# Reading a nanobody interface, side chain by side chain

The target is a DUF192 domain-containing protein from Idiomarina tyrosinivorans, possibly a single domain of it: MQGAQTLWPRATLMKQFSQRLIGLIGRQHLHADEAYWFPYCRAIHTFGMQQPLDLIAVDKGMQIVAVERFVLPNRSCRFRGAYGVIETLAGCYWPLEHWIGRVLTIEQGGSDESNSCRIDLCER

The starting binder is a nanobody: QVQLQESGGGLVQPGGSLRLSCAASGDIFSIDIIGWYRQSPGKQRELVATIDTDGQTAHVYSVKGRFTISRENAKNAWYLQMNSLKPEDTGVYYCHAYTRNKEHSWGQGTQVTVSS

The two are predicted to dock like this:
């Protein structure tokens, strides 16, 4: 609708505990255009991961509030004040640290049950 | 204020090996993560592997089992051992440093060409 920039066209919404467990297993083969979106989450661990991650924390307004890059396997990160966390493959090209305060949007697929979504950066 | 210099690129046949080197200078004690990236023609630069100050490594799926990032103790040098090279590994390889202050530093790049 607006001139938003798509950051991750192949994202997955992780709402439930069982989906988070399955998502951890599936995250072993993340590609650069993929992300996992965890609403209601202020802490992420990377135990069982095979690839490094970039983590993006957002507040309730979907503003970026923190960025942690190159989180290696077997780590944990906590984001005070976060509403949710996005996980993506480390080395993300976007200048995420310069975008603290910018707003993201989550565009779900055609069905609430699909868990497929797209993550866009709102235009200023 | 970290300066990085890559070396070791070149032309190699499929199935061959290369070892890339990265030497760091300047504010080297600020380095939190060293990484190798590559940029194939017409594509964005992408991460290949990382290593932290404790020597813990991570590799992206496409190179796992073939490439190994490592650090030389007592020297400010890092390596990317590339085995079983494929034509799709062709590109410019960059050494990258990420500091505790969230600053990024890049080397100038070294060309790797894998062709039959």
């Amino acid at each position: 609708m607006q001139g938003a920039q798509t950051l991750w066209p192949r994202a997955t919404l992780m709402k439930q505990f069982s989906q988070r467990l399955i998502g951890l297993i599936g995250r072993q083969h993340l590609h650069a255009d993929e992300a996992y979106w965890f609403p209601y989450c202020r802490a992420i661990h990377t135990f069982g991961m095979q690839q490094p991650l970039d983590l993006i924390a957002v507040d309730k307004g979907m503003q970026i509030v923190a960025v942690e890059r190159f989180v290696l396997p077997n780590r944990s990160c906590r984001f005070r004040g976060a509403y949710g966390v996005i996980e993506t493959l480390a080395g993300c090209y976007w200048p995420l640290e310069h975008w603290i305060g910018r707003v993201l949007t989550i565009e779900q697929g055609g069905s609430d049950e699909s868990n497929s979504c797209r993550i866009d950066l709102c235009e200023r | 204020q970290v300066q990085l210099q890559e070396s070791g690129g070149g032309l190699v046949q499929p199935g061959g090996s290369l070892r890339l080197s990265c030497a760091a200078s300047g504010d080297i004690f600020s380095i939190d993560i060293i990484g190798w990236y590559r940029q194939s023609p017409g594509k964005q630069r992408e991460l290949v592997a990382t290593i932290d100050t404790d020597g813990q490594t991570a590799h992206v799926y496409s190179v796992k089992g073939r490439f190994t990032i490592s650090r030389e103790n007592a020297k400010n040098a890092w390596y990317l051992q590339m085995n079983s090279l494929k034509p799709e590994d062709t590109g410019v390889y960059y050494c990258h440093a990420y500091t505790r202050n969230k600053e990024h530093s890049w080397g100038q790049g070294t060309q790797v060409t894998v062709s039959s």

Numbering runs sequentially along each chain, without an antibody scheme. All structures and binding effects here are computed rather than measured.

The site centres on the target's strand from Val67 to Phe70, with neighbouring loops and the helical Glu97. The binder's Ile33, Tyr37, Thr50, His96 and Tyr98 gather around target Phe70. Its CDR2 faces target Leu72 and Arg75, while its framework reaches the loops bearing Gln51 and Ala90.

## 1. Lys102Arg

Our model suggests that Lys102Arg, in CDR3, enhances recognition of the target. Like lysine, arginine hydrogen-bonds to the backbone of target Val67 and forms a salt bridge with Glu68. It also rests against target Glu97, so its longer reach probably explains the gain. This mutant becomes the best design so far.

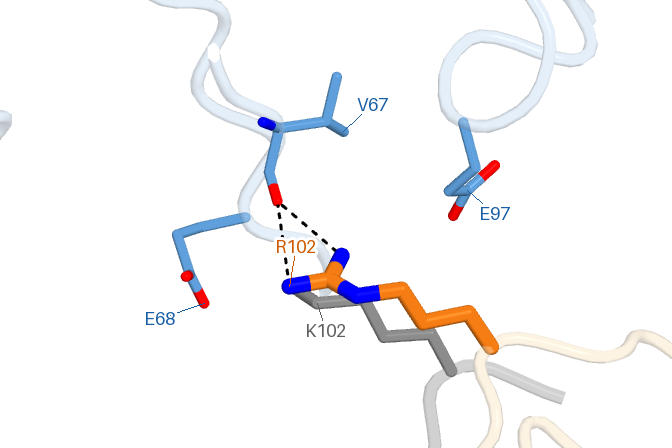
Lys102Arg near target Val67, Glu68 and Glu97, with the old side chain gray, the new one orange and target residues blue. The close-ups each come from a single predicted structure, whose polar contacts are dashed; the text follows the consensus of the predictions, so the two can differ.

## 2. Asp32Arg

The Asp32Arg mutant is predicted to bind more tightly than the best design so far. In CDR1, aspartate makes no lasting contact, whereas arginine hydrogen-bonds to the backbone of target Arg69, plausibly because it is long and a donor. Binder Asp52 also gains a salt bridge with target Arg75. We keep the replacement.

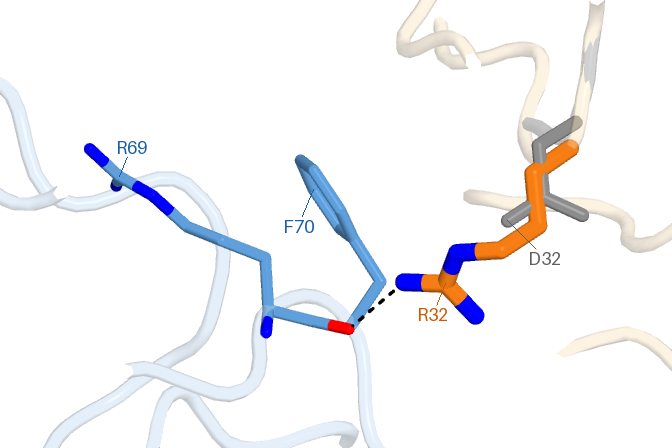
Asp32Arg with target Arg69 and Phe70.

## 3. Tyr98Arg

Let's talk about Tyr98Arg, which is predicted to hurt binding badly. This CDR3 tyrosine lies against target Arg69, Phe70 and Glu97 and hydrogen-bonds to Glu97. The mutant cannot be placed reliably, so we can only infer that a flexible cation substitutes poorly for the ring. Tyrosine stays.

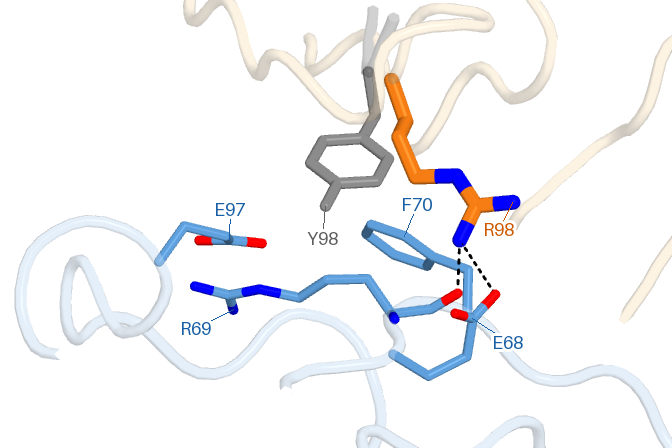
Tyr98Arg with target Glu68, Arg69, Phe70 and Glu97.

## 4. Arg32Val

For Arg32Val, the computed binding verdict is unfavorable. The hydrogen bond to the backbone of target Arg69 disappears, as does binder Asp52's salt bridge with target Arg75. Valine, like the original aspartate, is short and lacks a side-chain donor, which may explain why neither engages. Arginine stays.

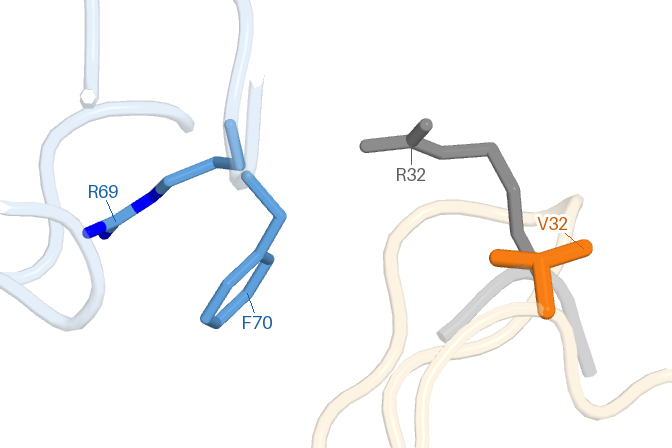
Arg32Val with target Arg69 and Phe70.

## 5. His104Lys

Modelling suggests that His104Lys hinders recognition. In CDR3, histidine hydrogen-bonds to target Glu97. Lysine might seem a natural partner for that acid, but it ends up near target Arg69. The lost bond and charge repulsion probably both matter, and we retain histidine.

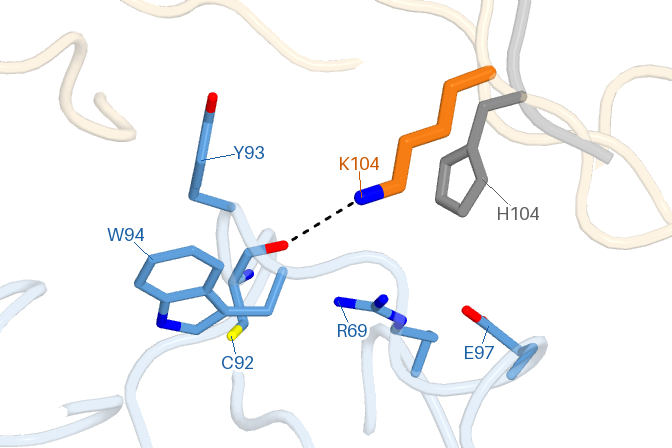
His104Lys with target Arg69, Cys92, Tyr93, Trp94 and Glu97.

## 6. Tyr98His and Arg102Asn

The mutant carrying Tyr98His and Arg102Asn is expected to bind far less tightly than the best design so far. Both original residues touch target Glu97, and both replacements are shorter. No dependable binding arrangement emerges, and we cannot divide the loss between them. Neither is kept.

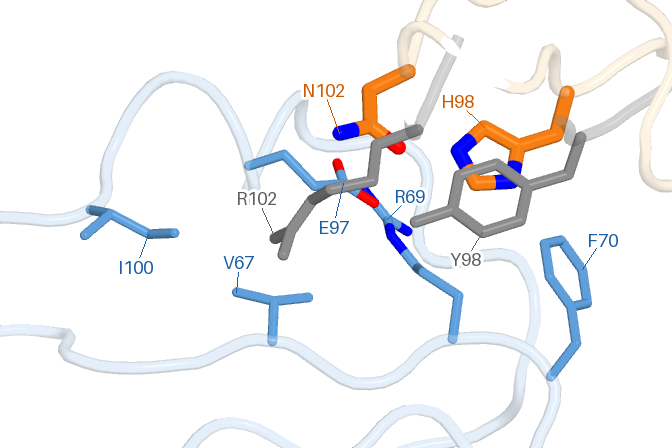
Tyr98His and Arg102Asn with target Val67, Arg69, Phe70, Glu97 and Ile100.

## 7. Arg32Leu and Tyr98Phe

Consider Arg32Leu with Tyr98Phe, a pair predicted to hurt binding severely. Leucine cannot supply arginine's hydrogen bond to target Arg69, and phenylalanine lacks the hydroxyl for bonding to target Glu97. The mutant's placement is uncertain, and this pairing does not isolate the hydroxyl's value. Both are dropped.

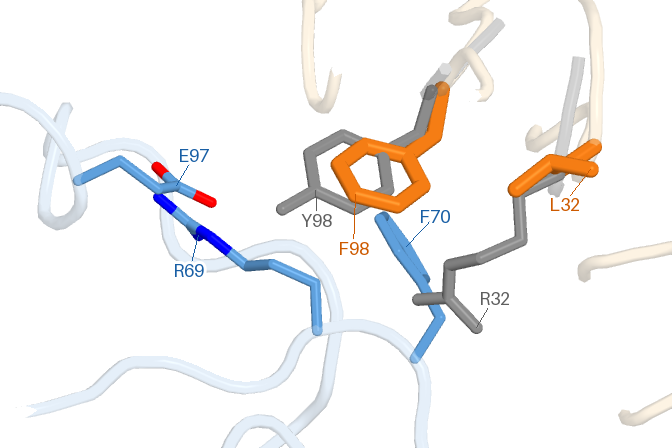
Arg32Leu and Tyr98Phe with target Arg69, Phe70 and Glu97.

## 8. Ala58Leu

Looking at Ala58Leu, in CDR2, the predicted verdict is roughly neutral. Alanine touches target Pro52 and Pro73; leucine retains only Pro52, and the binder shifts. Framework residues Tyr37, Gln44 and Arg45 gain contacts with target Gly91, Trp94 and Tyr93, respectively. Meanwhile binder Leu47 loses target Ala90, and binder Asp52 loses Leu72 and Arg75. These changes seem to cancel, and alanine stays.

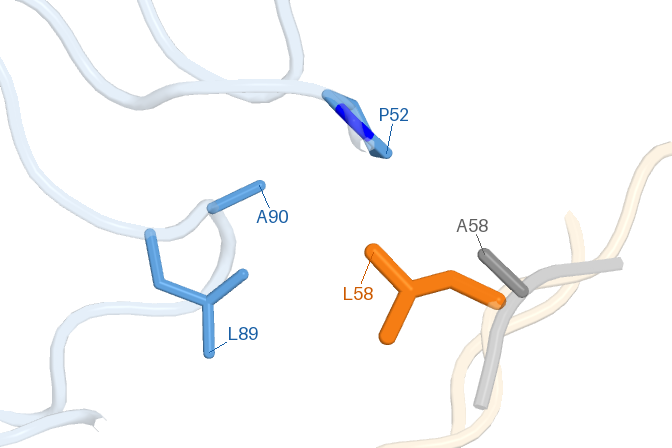
Ala58Leu with target Pro52, Leu89 and Ala90, the old binder superimposed on the new pose.

## 9. Tyr98Ile

Our model suggests that Tyr98Ile greatly hinders recognition. No trustworthy complex is obtained. Isoleucine is hydrophobic, but presumably cannot reproduce tyrosine's flat surface against target Arg69 and Phe70 or its bond to Glu97. We keep tyrosine.

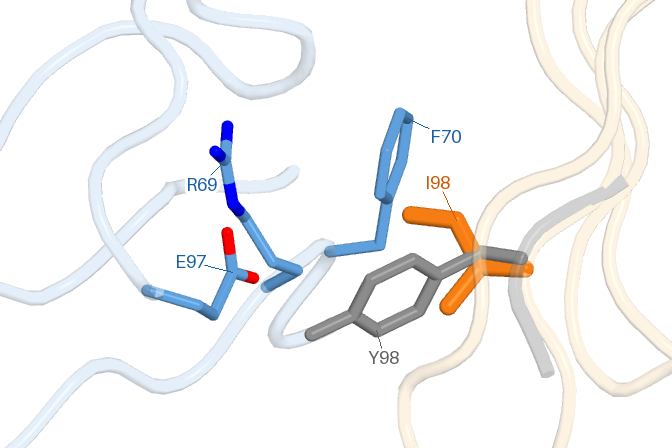
Tyr98Ile with target Arg69, Phe70 and Glu97.

## 10. Ile51Val and Gln56Thr

With Ile51Val and Gln56Thr, both in CDR2, the nanobody is predicted to bind more tightly than the best design so far. Ile51 has no steady contact, and valine merely brushes target Leu72. Gln56 only grazes target Leu72 and Arg75, whereas threonine nestles against both and hydrogen-bonds to Arg75. Binder Asp54 also gains a salt bridge to that arginine. The compact, polar threonine looks well suited, but neither replacement is tested alone. Both carry forward.

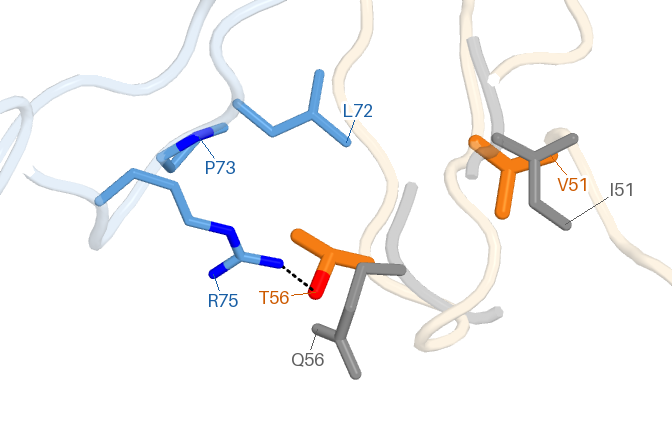
Ile51Val and Gln56Thr with target Leu72, Pro73 and Arg75.

## 11. Ile33Leu and Arg102Tyr

Now take Ile33Leu with Arg102Tyr, which together are expected to hurt binding greatly. In CDR1, leucine preserves the contact with target Phe70, but tyrosine loses arginine's hold on target Val67 and Glu97. Binder Arg32 gains a salt bridge with target Glu68, while binder Asp54 loses its bridge to Arg75. The contacts point toward position 102 without proving it responsible. Neither replacement is kept.

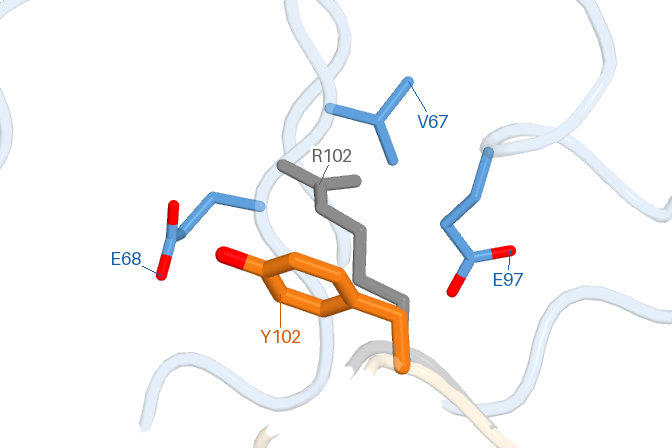
Arg102Tyr with target Val67, Glu68 and Glu97.

## 12. Asp52Glu and His96Lys

For Asp52Glu with His96Lys, the computed verdict is strongly unfavorable. In CDR2, glutamate still touches target Leu72 but loses the salt bridge with Arg75. In CDR3, lysine only skims target Phe70, where histidine's ring rests. Binder Asp54 and Thr56 also lose their bonds to Arg75, and Ala58 leaves target Pro73, although binder Arg102 gains a bridge to Glu68. Either replacement could be responsible, and both are dropped.

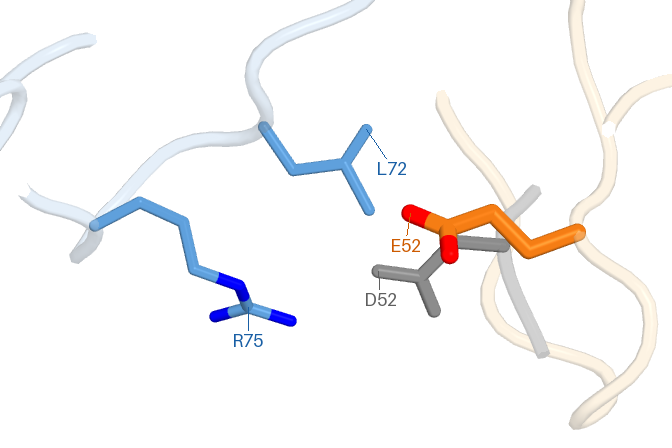
Asp52Glu with target Leu72 and Arg75.

## 13. Thr56Tyr

The model indicates that Thr56Tyr sharply hinders recognition. Tyrosine still lies against target Arg75 but loses threonine's hydrogen bond to it and the contact with Leu72. Bonds from binder Asp54 to target Arg75 and binder His104 to target Glu97 also vanish. As with glutamine, a longer side chain seems to fit less well. Threonine stays.

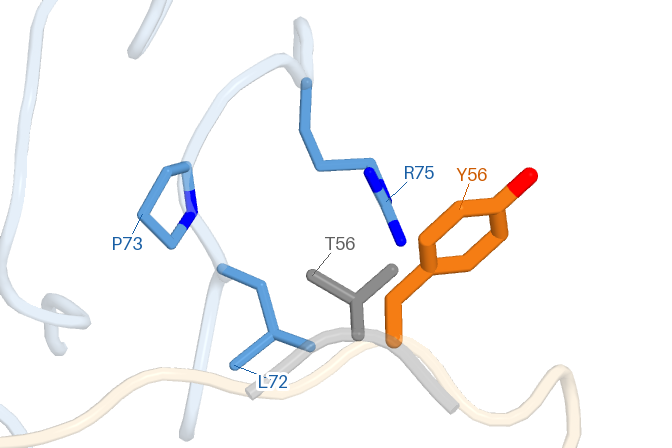
Thr56Tyr with target Leu72, Pro73 and Arg75.

## 14. Tyr98Trp

The Tyr98Trp mutant is predicted to bind much less tightly than the best design so far. Tryptophan covers target Arg69 and Phe70 but no longer engages Glu97. Binder Arg32 loses its bond to target Arg69, and binder Arg102 leaves Glu97. An aromatic ring alone is apparently insufficient, so tyrosine remains.

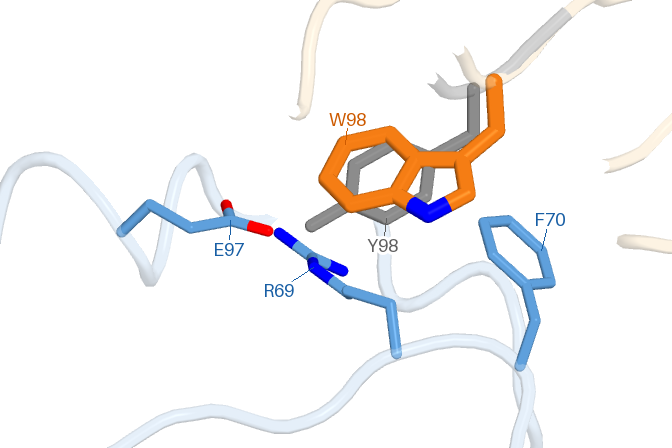
Tyr98Trp with target Arg69, Phe70 and Glu97.

## 15. Asp54Gln and Tyr98Trp

Let's turn to Asp54Gln with Tyr98Trp, predicted to hurt binding severely. Neutral glutamine gives up CDR2's Asp54 salt bridge to target Arg75, and tryptophan again misses target Glu97. Binder Arg32 loses its bond to target Arg69, and binder Asp52 leaves Leu72 and Arg75. Since tryptophan alone causes a large loss, glutamine's share is unclear. Neither is kept.

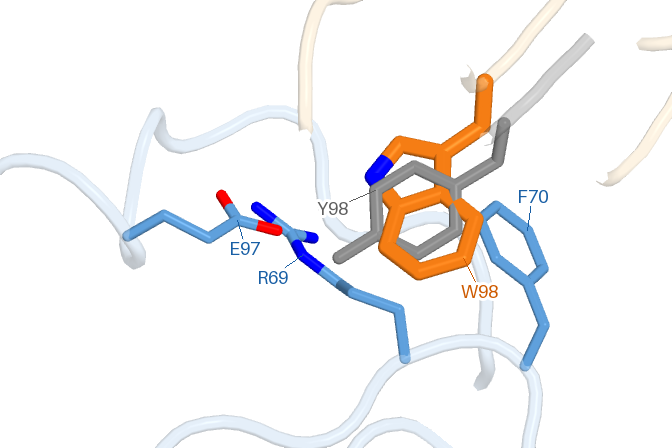
Tyr98Trp with target Arg69, Phe70 and Glu97.

## 16. Asp52Asn

Looking at Asp52Asn, the modelled verdict is strongly unfavorable. Asparagine is similar in size but uncharged; it loses the salt bridge to target Arg75 and hardly reaches Leu72. Binder Asp54 and Thr56 lose their bonds to Arg75, and Ala58 leaves target Pro73. New contacts from binder Tyr37, Arg45 and Arg102 to target Gly91, Tyr93 and Glu68, respectively, do not compensate. Together with the glutamate mutant, this suggests that both charge and length matter. Aspartate stays.

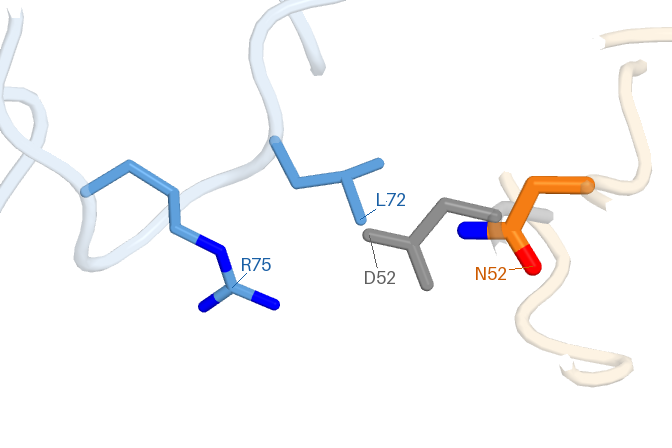
Asp52Asn with target Leu72 and Arg75.

## What the target asks of a binder

The best design overall is mutant 10, carrying Asp32Arg, Ile51Val, Gln56Thr and Lys102Arg. Its interface is confidently modelled, and it is predicted to bind far better than the starting nanobody.

Final sequence: QVQLQESGGGLVQPGGSLRLSCAASGDIFSIRIIGWYRQSPGKQRELVATVDTDGTTAHVYSVKGRFTISRENAKNAWYLQMNSLKPEDTGVYYCHAYTRNREHSWGQGTQVTVSS

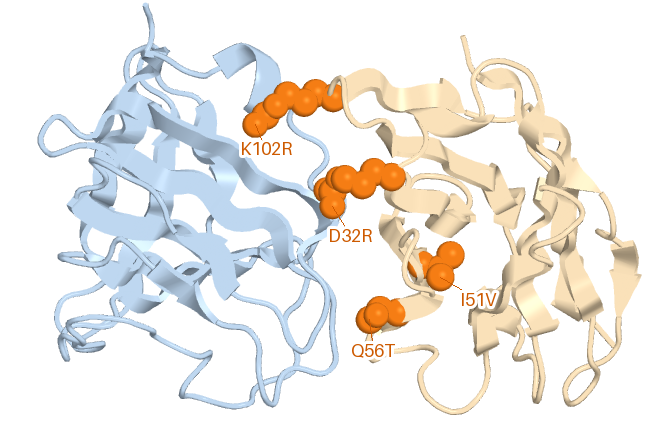
The whole final complex, with the target pale blue, the binder pale orange and side chains that differ from the start as orange spheres.

The predictions favor tyrosine at binder position 98, lying against target Arg69 and Phe70 while hydrogen-bonding to Glu97. Around it, they favor arginines at 32 and 102, long enough to bond to the backbone of the target's strand, and histidine at 104 to engage Glu97. Binder Ile33 and His96 also cover target Phe70, though neither is varied alone.

At target Leu72 and Arg75, the predictions favor compact polar side chains on the binder: aspartate at 52, supported by Asp54 and Thr56. Leucine at 58 brings no advantage over alanine, and the framework contacts remain untested.

The predictions argue against replacing the binder's Tyr98, neutralizing its Asp52, adding bulk at 56, shortening the side chain at 32, or placing lysine at 104 beside the target's Arg69.